Researcher: The target is a hotdog fold thioesterase from Arcobacter: MEIWKKKFTLEEINESSKNTATENLEIVITKLTENSLEGQMPVNEKTCQPKGILHGGASALMIETLGSFAGYLAAPINDGIVGIEINANHIAGVKKGNYVRGVATPLHIGKTTHVWEVKIYENDTNKLCCAGRITLAVIKEQI

The starting design is a 92-residue minibinder: SDDSPEKQRKKRRLLRRIKRAYPNASQETKDAAEAILLGEDATEEDVRTLRLAILQGFLGFRGLKKFAKYTSNPTIKENLEEAVKAFDPDDQ

The predicted pose of the binder on its target:
Amino acid sequence: MEIWKKKFTLEEINESSKNTATENLEIVITKLTENSLEGQMPVNEKTCQPKGILHGGASALMIETLGSFAGYLAAPINDGIVGIEINANHIAGVKKGNYVRGVATPLHIGKTTHVWEVKIYENDTNKLCCAGRITLAVIKEQI
Amino acid sequence: SDDSPEKQRKKRRLLRRIKRAYPNASQETKDAAEAILLGEDATEEDVRTLRLAILQGFLGFRGLKKFAKYTSNPTIKENLEEAVKAFDPDDQ
Repeated sequence: MEIWKKKFTLEEINESSKNTATENLEIVITKLTENSLEGQMPVNEKTCQPKGILHGGASALMIETLGSFAGYLAAPINDGIVGIEINANHIAGVKKGNYVRGVATPLHIGKTTHVWEVKIYENDTNKLCCAGRITLAVIKEQI
Repeated sequence: SDDSPEKQRKKRRLLRRIKRAYPNASQETKDAAEAILLGEDATEEDVRTLRLAILQGFLGFRGLKKFAKYTSNPTIKENLEEAVKAFDPDDQ
């Protein structure tokens, strides 16, 4: 059974990120399954820390981004979301020149709150590099 | 357009409410909203722009329903009504 309440194509989702931090870090949403949302982010000069490995803050922004898109799509059609807490555990470095793949899955989709888990892997090896969560508040959309 | 003065006032009021609620909406969103409500040359791309505005936080679903209610362009109205049905199939 599909958890998504709002119907948007991947093209629409990615186009909505133009002129945002998501675009600046080159995060792209690549897949929706019945119960998960996936994205990719390159490890490059925009997303690296000085030693040439993925910046922990870029990983945290990826968690925020993937969890927020997933939460918005899963929320009722008249509701939006806003982030209230994010955490990240950085487990392994990823060298410049590689890609990471993030997968958002729901831990809780409630009437007033969501909790989404986001795991980030080095794309080619599937090595877990970061694991985190975002807690979202469900709010009523205005006009 | 053969809209009554009252309907024209409602369209302009809706545009002002959206611009006030979403002052940082992109110019593309503002232009699409105006074309749909006030223009005679609105296109399917304008409808797509409004759908993107929902993802961007510049419009809610209730706003999309009001655009469908107030547009005078029958092709655009049909497109908007289909978009509304995709989100809320129980519309009566």

How does it sit?

Modeller: Binder helix 3 lies against the target's F8, E12 to S16, and Y72. Helices 4 and 5 reach the target's loop residue I77, while helix 1 and nearby loops meet its terminal I143. All structures and outcomes here are computed predictions, not measurements.

Researcher: Binder R51 touches target F8, bonds to K7's backbone and forms a salt bridge with E12. Q56 touches target S16, and L59 grazes I143. How would affinity compare with R51Q, Q56N and L59V?

Modeller: Predicted affinity is far lower, and no reliable placement emerges. Losing the salt bridge may matter, but the mutations can't be separated. The starting design remains the baseline.

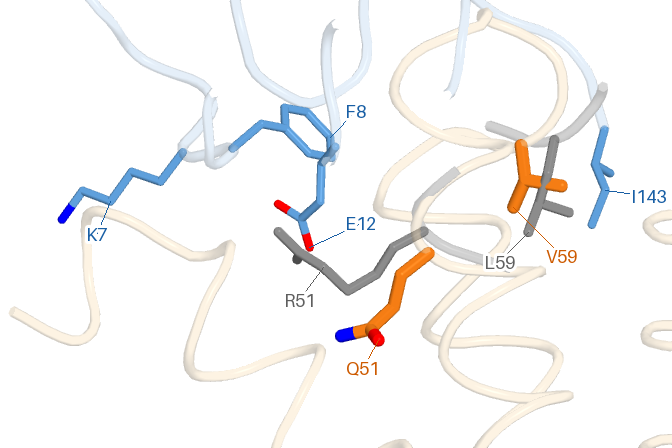
R51Q and L59V near target K7, F8, E12 and I143, with old side chains gray, new ones orange and target residues blue. The close-ups each come from a single predicted structure, whose polar contacts are dashed; a bond that most other predictions lack is treated as absent in the text.

Researcher: Binder Y22 holds target I143, R48 pairs with E15, and L55 nestles among F8, E12, I13, S16 and Y72. Do Y22W, R48S and L55F compromise binding?

Modeller: Yes, predicted binding is badly compromised, and the placement is again uncertain. Phenylalanine might crowd that niche, but no single mutation can be blamed.

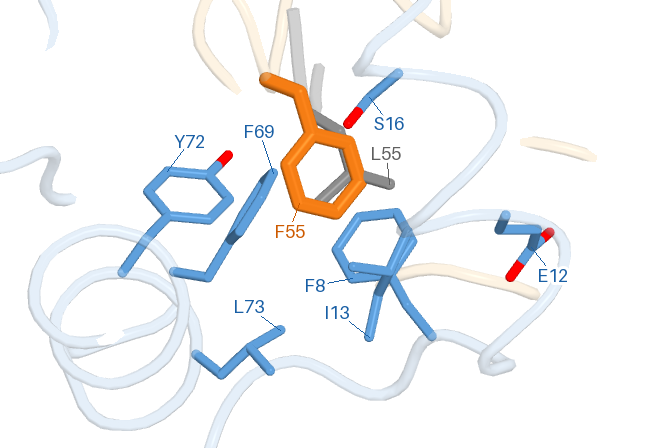
L55F beside target F8, E12, I13, S16 and Y72.

Researcher: Binder I54 touches target F8 and Y72, with a backbone hydrogen bond to Y72. Does I54M undermine the baseline?

Modeller: No, it builds on it in the prediction and becomes the baseline. Methionine keeps F8 and the hydrogen bond, though not the packing against Y72, and binder Q56 gains a bond to S16's backbone. An unbranched, flexible chain may let the helix settle better.

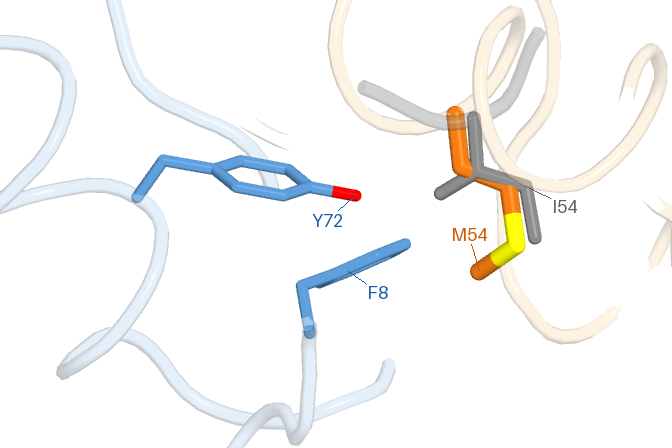
I54M beside target F8 and Y72.

Researcher: With binder M54 resting on target F8, does M54A gain or lose affinity?

Modeller: It loses a great deal of predicted affinity. The backbone bond to Y72 survives, but alanine falls short of F8, suggesting that this hydrophobic contact matters. Methionine stays.

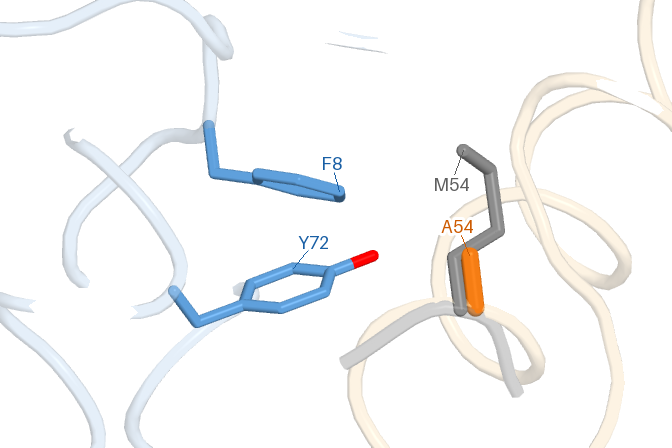
M54A beside target F8 and Y72.

Researcher: Binder L55 fills the niche between target F8, Y72 and the helix carrying I13. Does L55H bind more tightly or more loosely?

Modeller: Much more loosely, as modelled. Histidine keeps target F8, S16 and Y72 and reaches F69, but loses E12 and I13. Binder Q56 also leaves S16, despite new bonds at the target's tail. A flat, polar ring probably fits this largely nonpolar niche poorly.

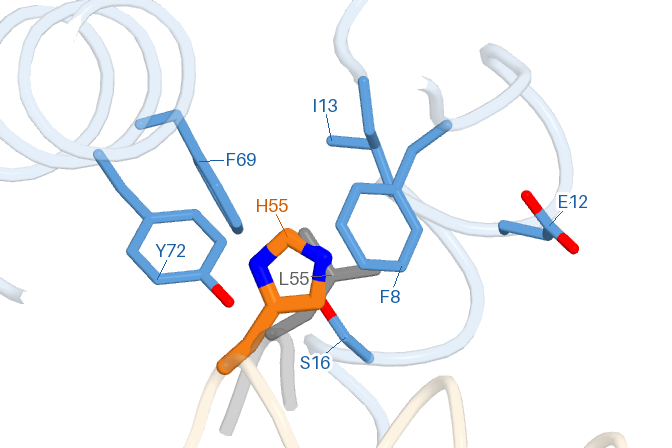
L55H among target F8, E12, I13, S16, F69 and Y72.

Researcher: Binder G63, in helix 4, only brushes target I143. Would G63S be preferred?

Modeller: No, neither is predicted to bind better, so glycine stays. Serine bonds to I143's backbone, but that may merely replace a bond to water.

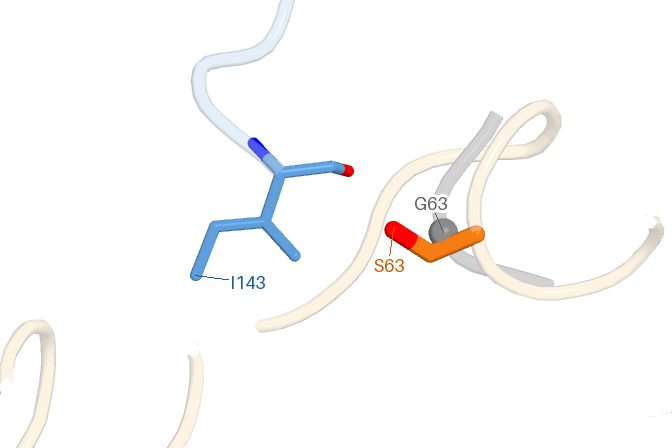
G63S beside target I143.

Researcher: Binder I18, in helix 1, leans on target I143. How would affinity compare with I18F?

Modeller: Predicted affinity is higher, and I18F joins the baseline. Phenylalanine itself hardly reaches I143. However, binder A21 gains packing and a hydrogen bond with target Q142, and Y22 bonds to I143's backbone, while R17 loses a bond to Q142. The ring may act indirectly, repositioning its neighbours.

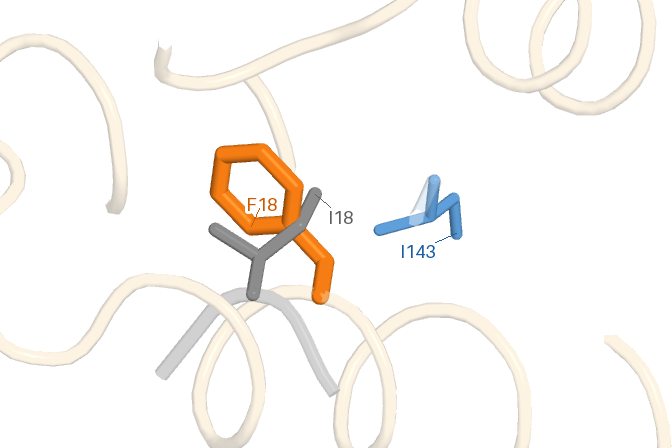
I18F beside target I143.

Researcher: Binder A21 now meets target Q142, and L52 lies against E12 and E15. Do A21V and L52V compromise binding?

Modeller: They don't. Predicted binding strengthens, and both are kept. V21 touches Q142 and I143 without the former hydrogen bond, V52 adds S16, and binder R48 loses a salt bridge with E11. Compact hydrophobic groups may suit both spots, though the credit can't be divided.

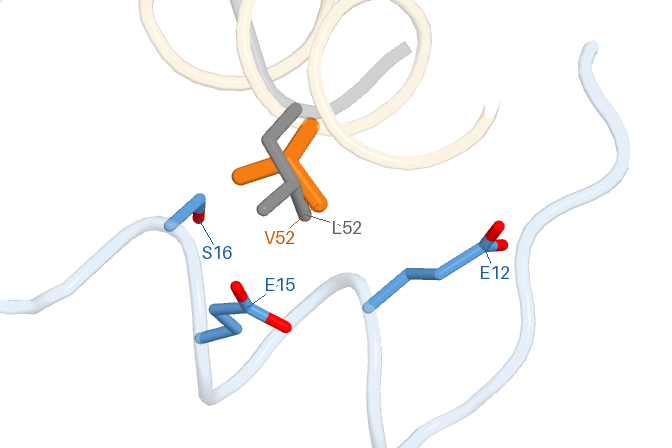
L52V beside target E12, E15 and S16.

Researcher: Binder R17 touches target I143, V52 touches E12, E15 and S16, and F87 covers K6 to F8 and I77. Do R17P, V52F and F87A undermine the baseline?

Modeller: Yes, severely, in the prediction. P17 still touches I143, but F52 loses S16 and A87 makes only glancing contacts. Proline may also distort helix 1, so the cause is unresolved.

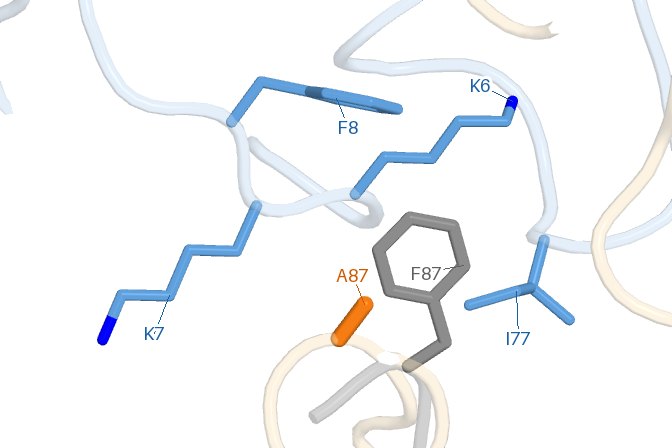
F87A near target K6, K7, F8 and I77.

Researcher: Binder V52 sits against the target's E12 to S16 stretch, R62 touches N78, and P89 has no lasting contact. Is affinity gained or lost with V52R, R62H and P89D?

Modeller: The predicted loss is large. R52 forms a salt bridge with E15 but leaves E12, H62 scarcely reaches N78, and D89 stays unengaged. Position 52 may dislike bulk, though neither large replacement appears alone.

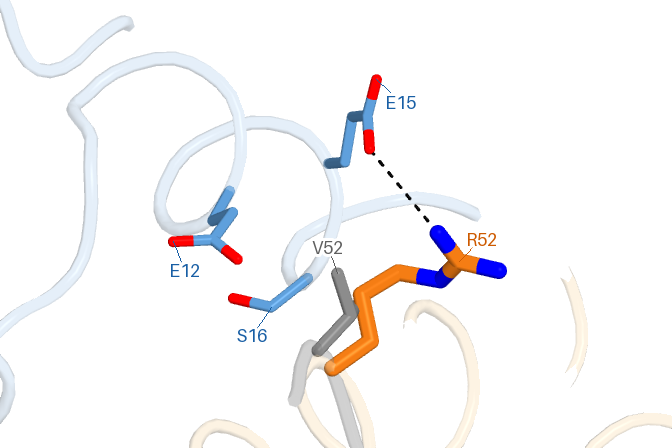
V52R beside target E12, E15 and S16.

Researcher: Binder F61 rests against target I77. Is binding tighter or looser with F61Y?

Modeller: Neither, as modelled, so the baseline stands. Tyrosine keeps I77, and binder R48 regains its salt bridge with E11. The hydroxyl seems tolerated but unneeded.

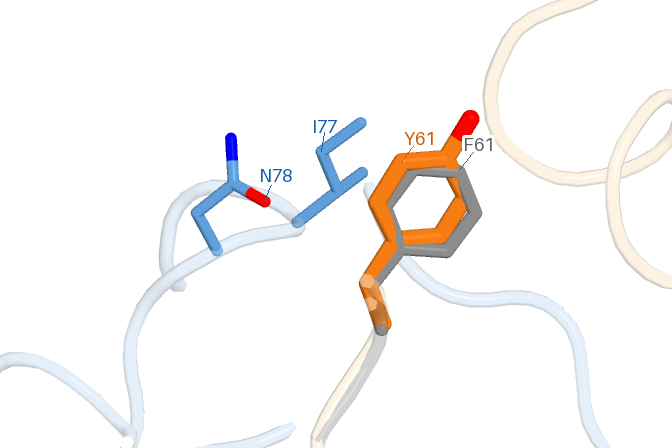
F61Y beside target I77 and N78.

Researcher: Binder L55 still contacts target F8, E12, I13, S16 and Y72. Would L55T be preferred?

Modeller: No, the baseline is predicted to bind far better. Threonine keeps F8 and Y72 and hydrogen-bonds to S16, but loses E12 and I13, as histidine does. A polar bond apparently can't replace leucine's fit.

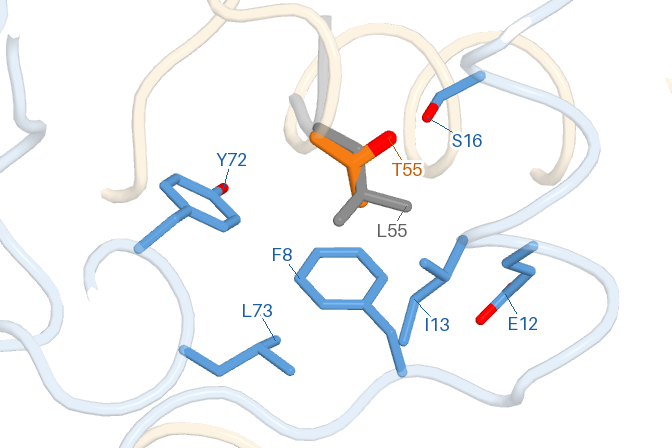
L55T among target F8, E12, I13, S16 and Y72.

Researcher: Binder R48 pairs with target E15, F61 touches I77, and F87 spans K6 to F8 and I77. How would affinity compare with R48Y, F61Y and F87T?

Modeller: Predicted affinity is higher, and all three enter the baseline. Y48 trades the salt bridge for packing against E12 and E15, and Y61 keeps I77. T87 retains F8 and forms a backbone-to-backbone hydrogen bond with K7. Since F61Y alone is neutral, the gain probably involves one or both of the others.

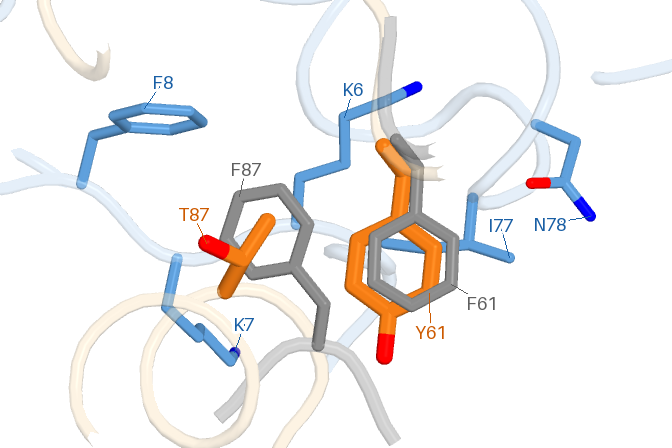
F87T and F61Y near target K6, K7, F8, I77 and N78.

Researcher: Binder Y61 now covers target I77. Does Y61D compromise binding?

Modeller: Yes, predicted binding weakens, so tyrosine stays. Aspartate still touches I77, but binder R17 and F18 lose I143. A small, charged group is probably a poorer partner for isoleucine than either aromatic ring.

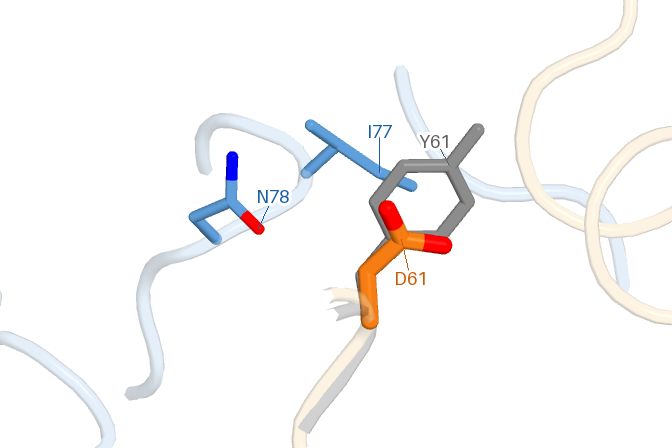
Y61D beside target I77 and N78.

Researcher: Binder E40 sits in a loop without lasting target contact. Does E40D undermine the baseline?

Modeller: No, it keeps pace in the prediction and isn't adopted. Aspartate preserves the charge and also stays clear of the target, so little change is expected.

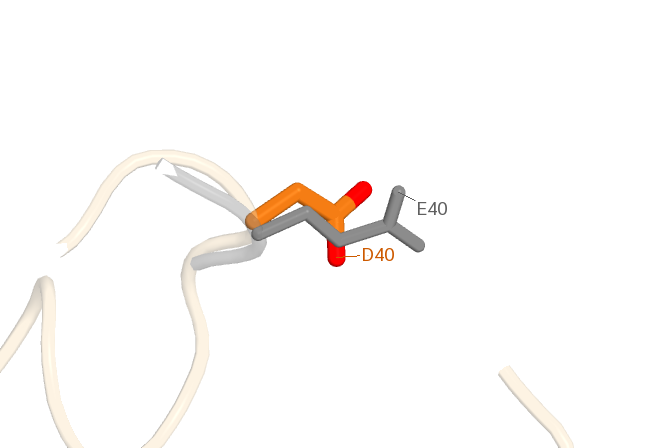
E40D, with no target residue close enough to draw.

Researcher: Binder V21 touches target Q142, and L59 skims E141 and I143. Is affinity gained or lost with V21R and L59F?

Modeller: Predicted affinity falls. R21 bonds to Q142's backbone and F59 presses against I143, but binder G60 loses its backbone bond to I143, and R17 loses contact there too. Either larger side chain might displace the tail.

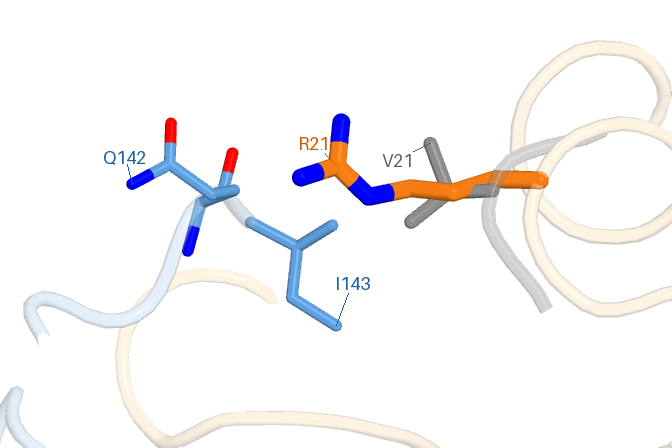
V21R beside target Q142 and I143.

Researcher: Binder R62 lies against target N78. Is binding tighter or looser with R62S?

Modeller: Neither, as modelled, so arginine stays. Serine only grazes N78, Q142 and I143, suggesting that arginine's contact contributes little.

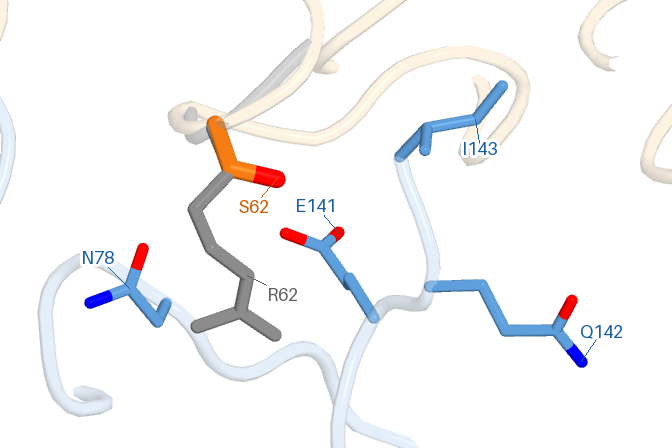
R62S near target N78, E141, Q142 and I143.

Researcher: Which design is best overall?

Modeller: The one carrying I18F, A21V, R48Y, L52V, I54M, F61Y and F87T. It has a confidently modelled interface and is predicted to bind far better than the start: SDDSPEKQRKKRRLLRRFKRVYPNASQETKDAAEAILLGEDATEEDVYTLRVAMLQGFLGYRGLKKFAKYTSNPTIKENLEEAVKATDPDDQ

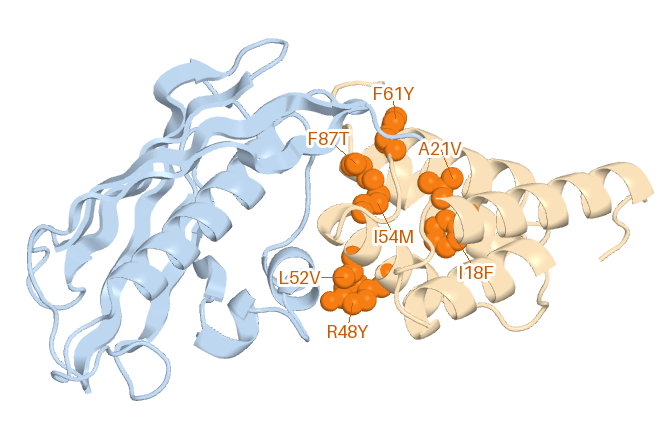
The final complex, with the target pale blue, the binder pale orange and side chains that differ from the start as orange spheres.

Researcher: What does this target want from a binder?

Modeller: The predictions favor a hydrophobic centre on helix 3, with methionine at binder position 54 against target F8 and leucine at 55 between F8, I13 and Y72. Shrinking 54 or making 55 polar carries a large predicted cost.

Beside these, the best design has R51 pairing with target E12, a compact V52 and an aromatic Y48 along the target helix, and T87 bonding to K7's backbone. The evidence for those comes only from combined mutations.

The predictions also favor an aromatic ring at binder 61 against target I77, and binder F18, V21, Y22 and G60 around the target's Q142 and I143. Binder positions 40, 62 and 63 look more forgiving. Avoid aspartate at 61, be wary of bulk at 21, 52 and 59, and don't trade a snug hydrophobic fit for an extra hydrogen bond or salt bridge.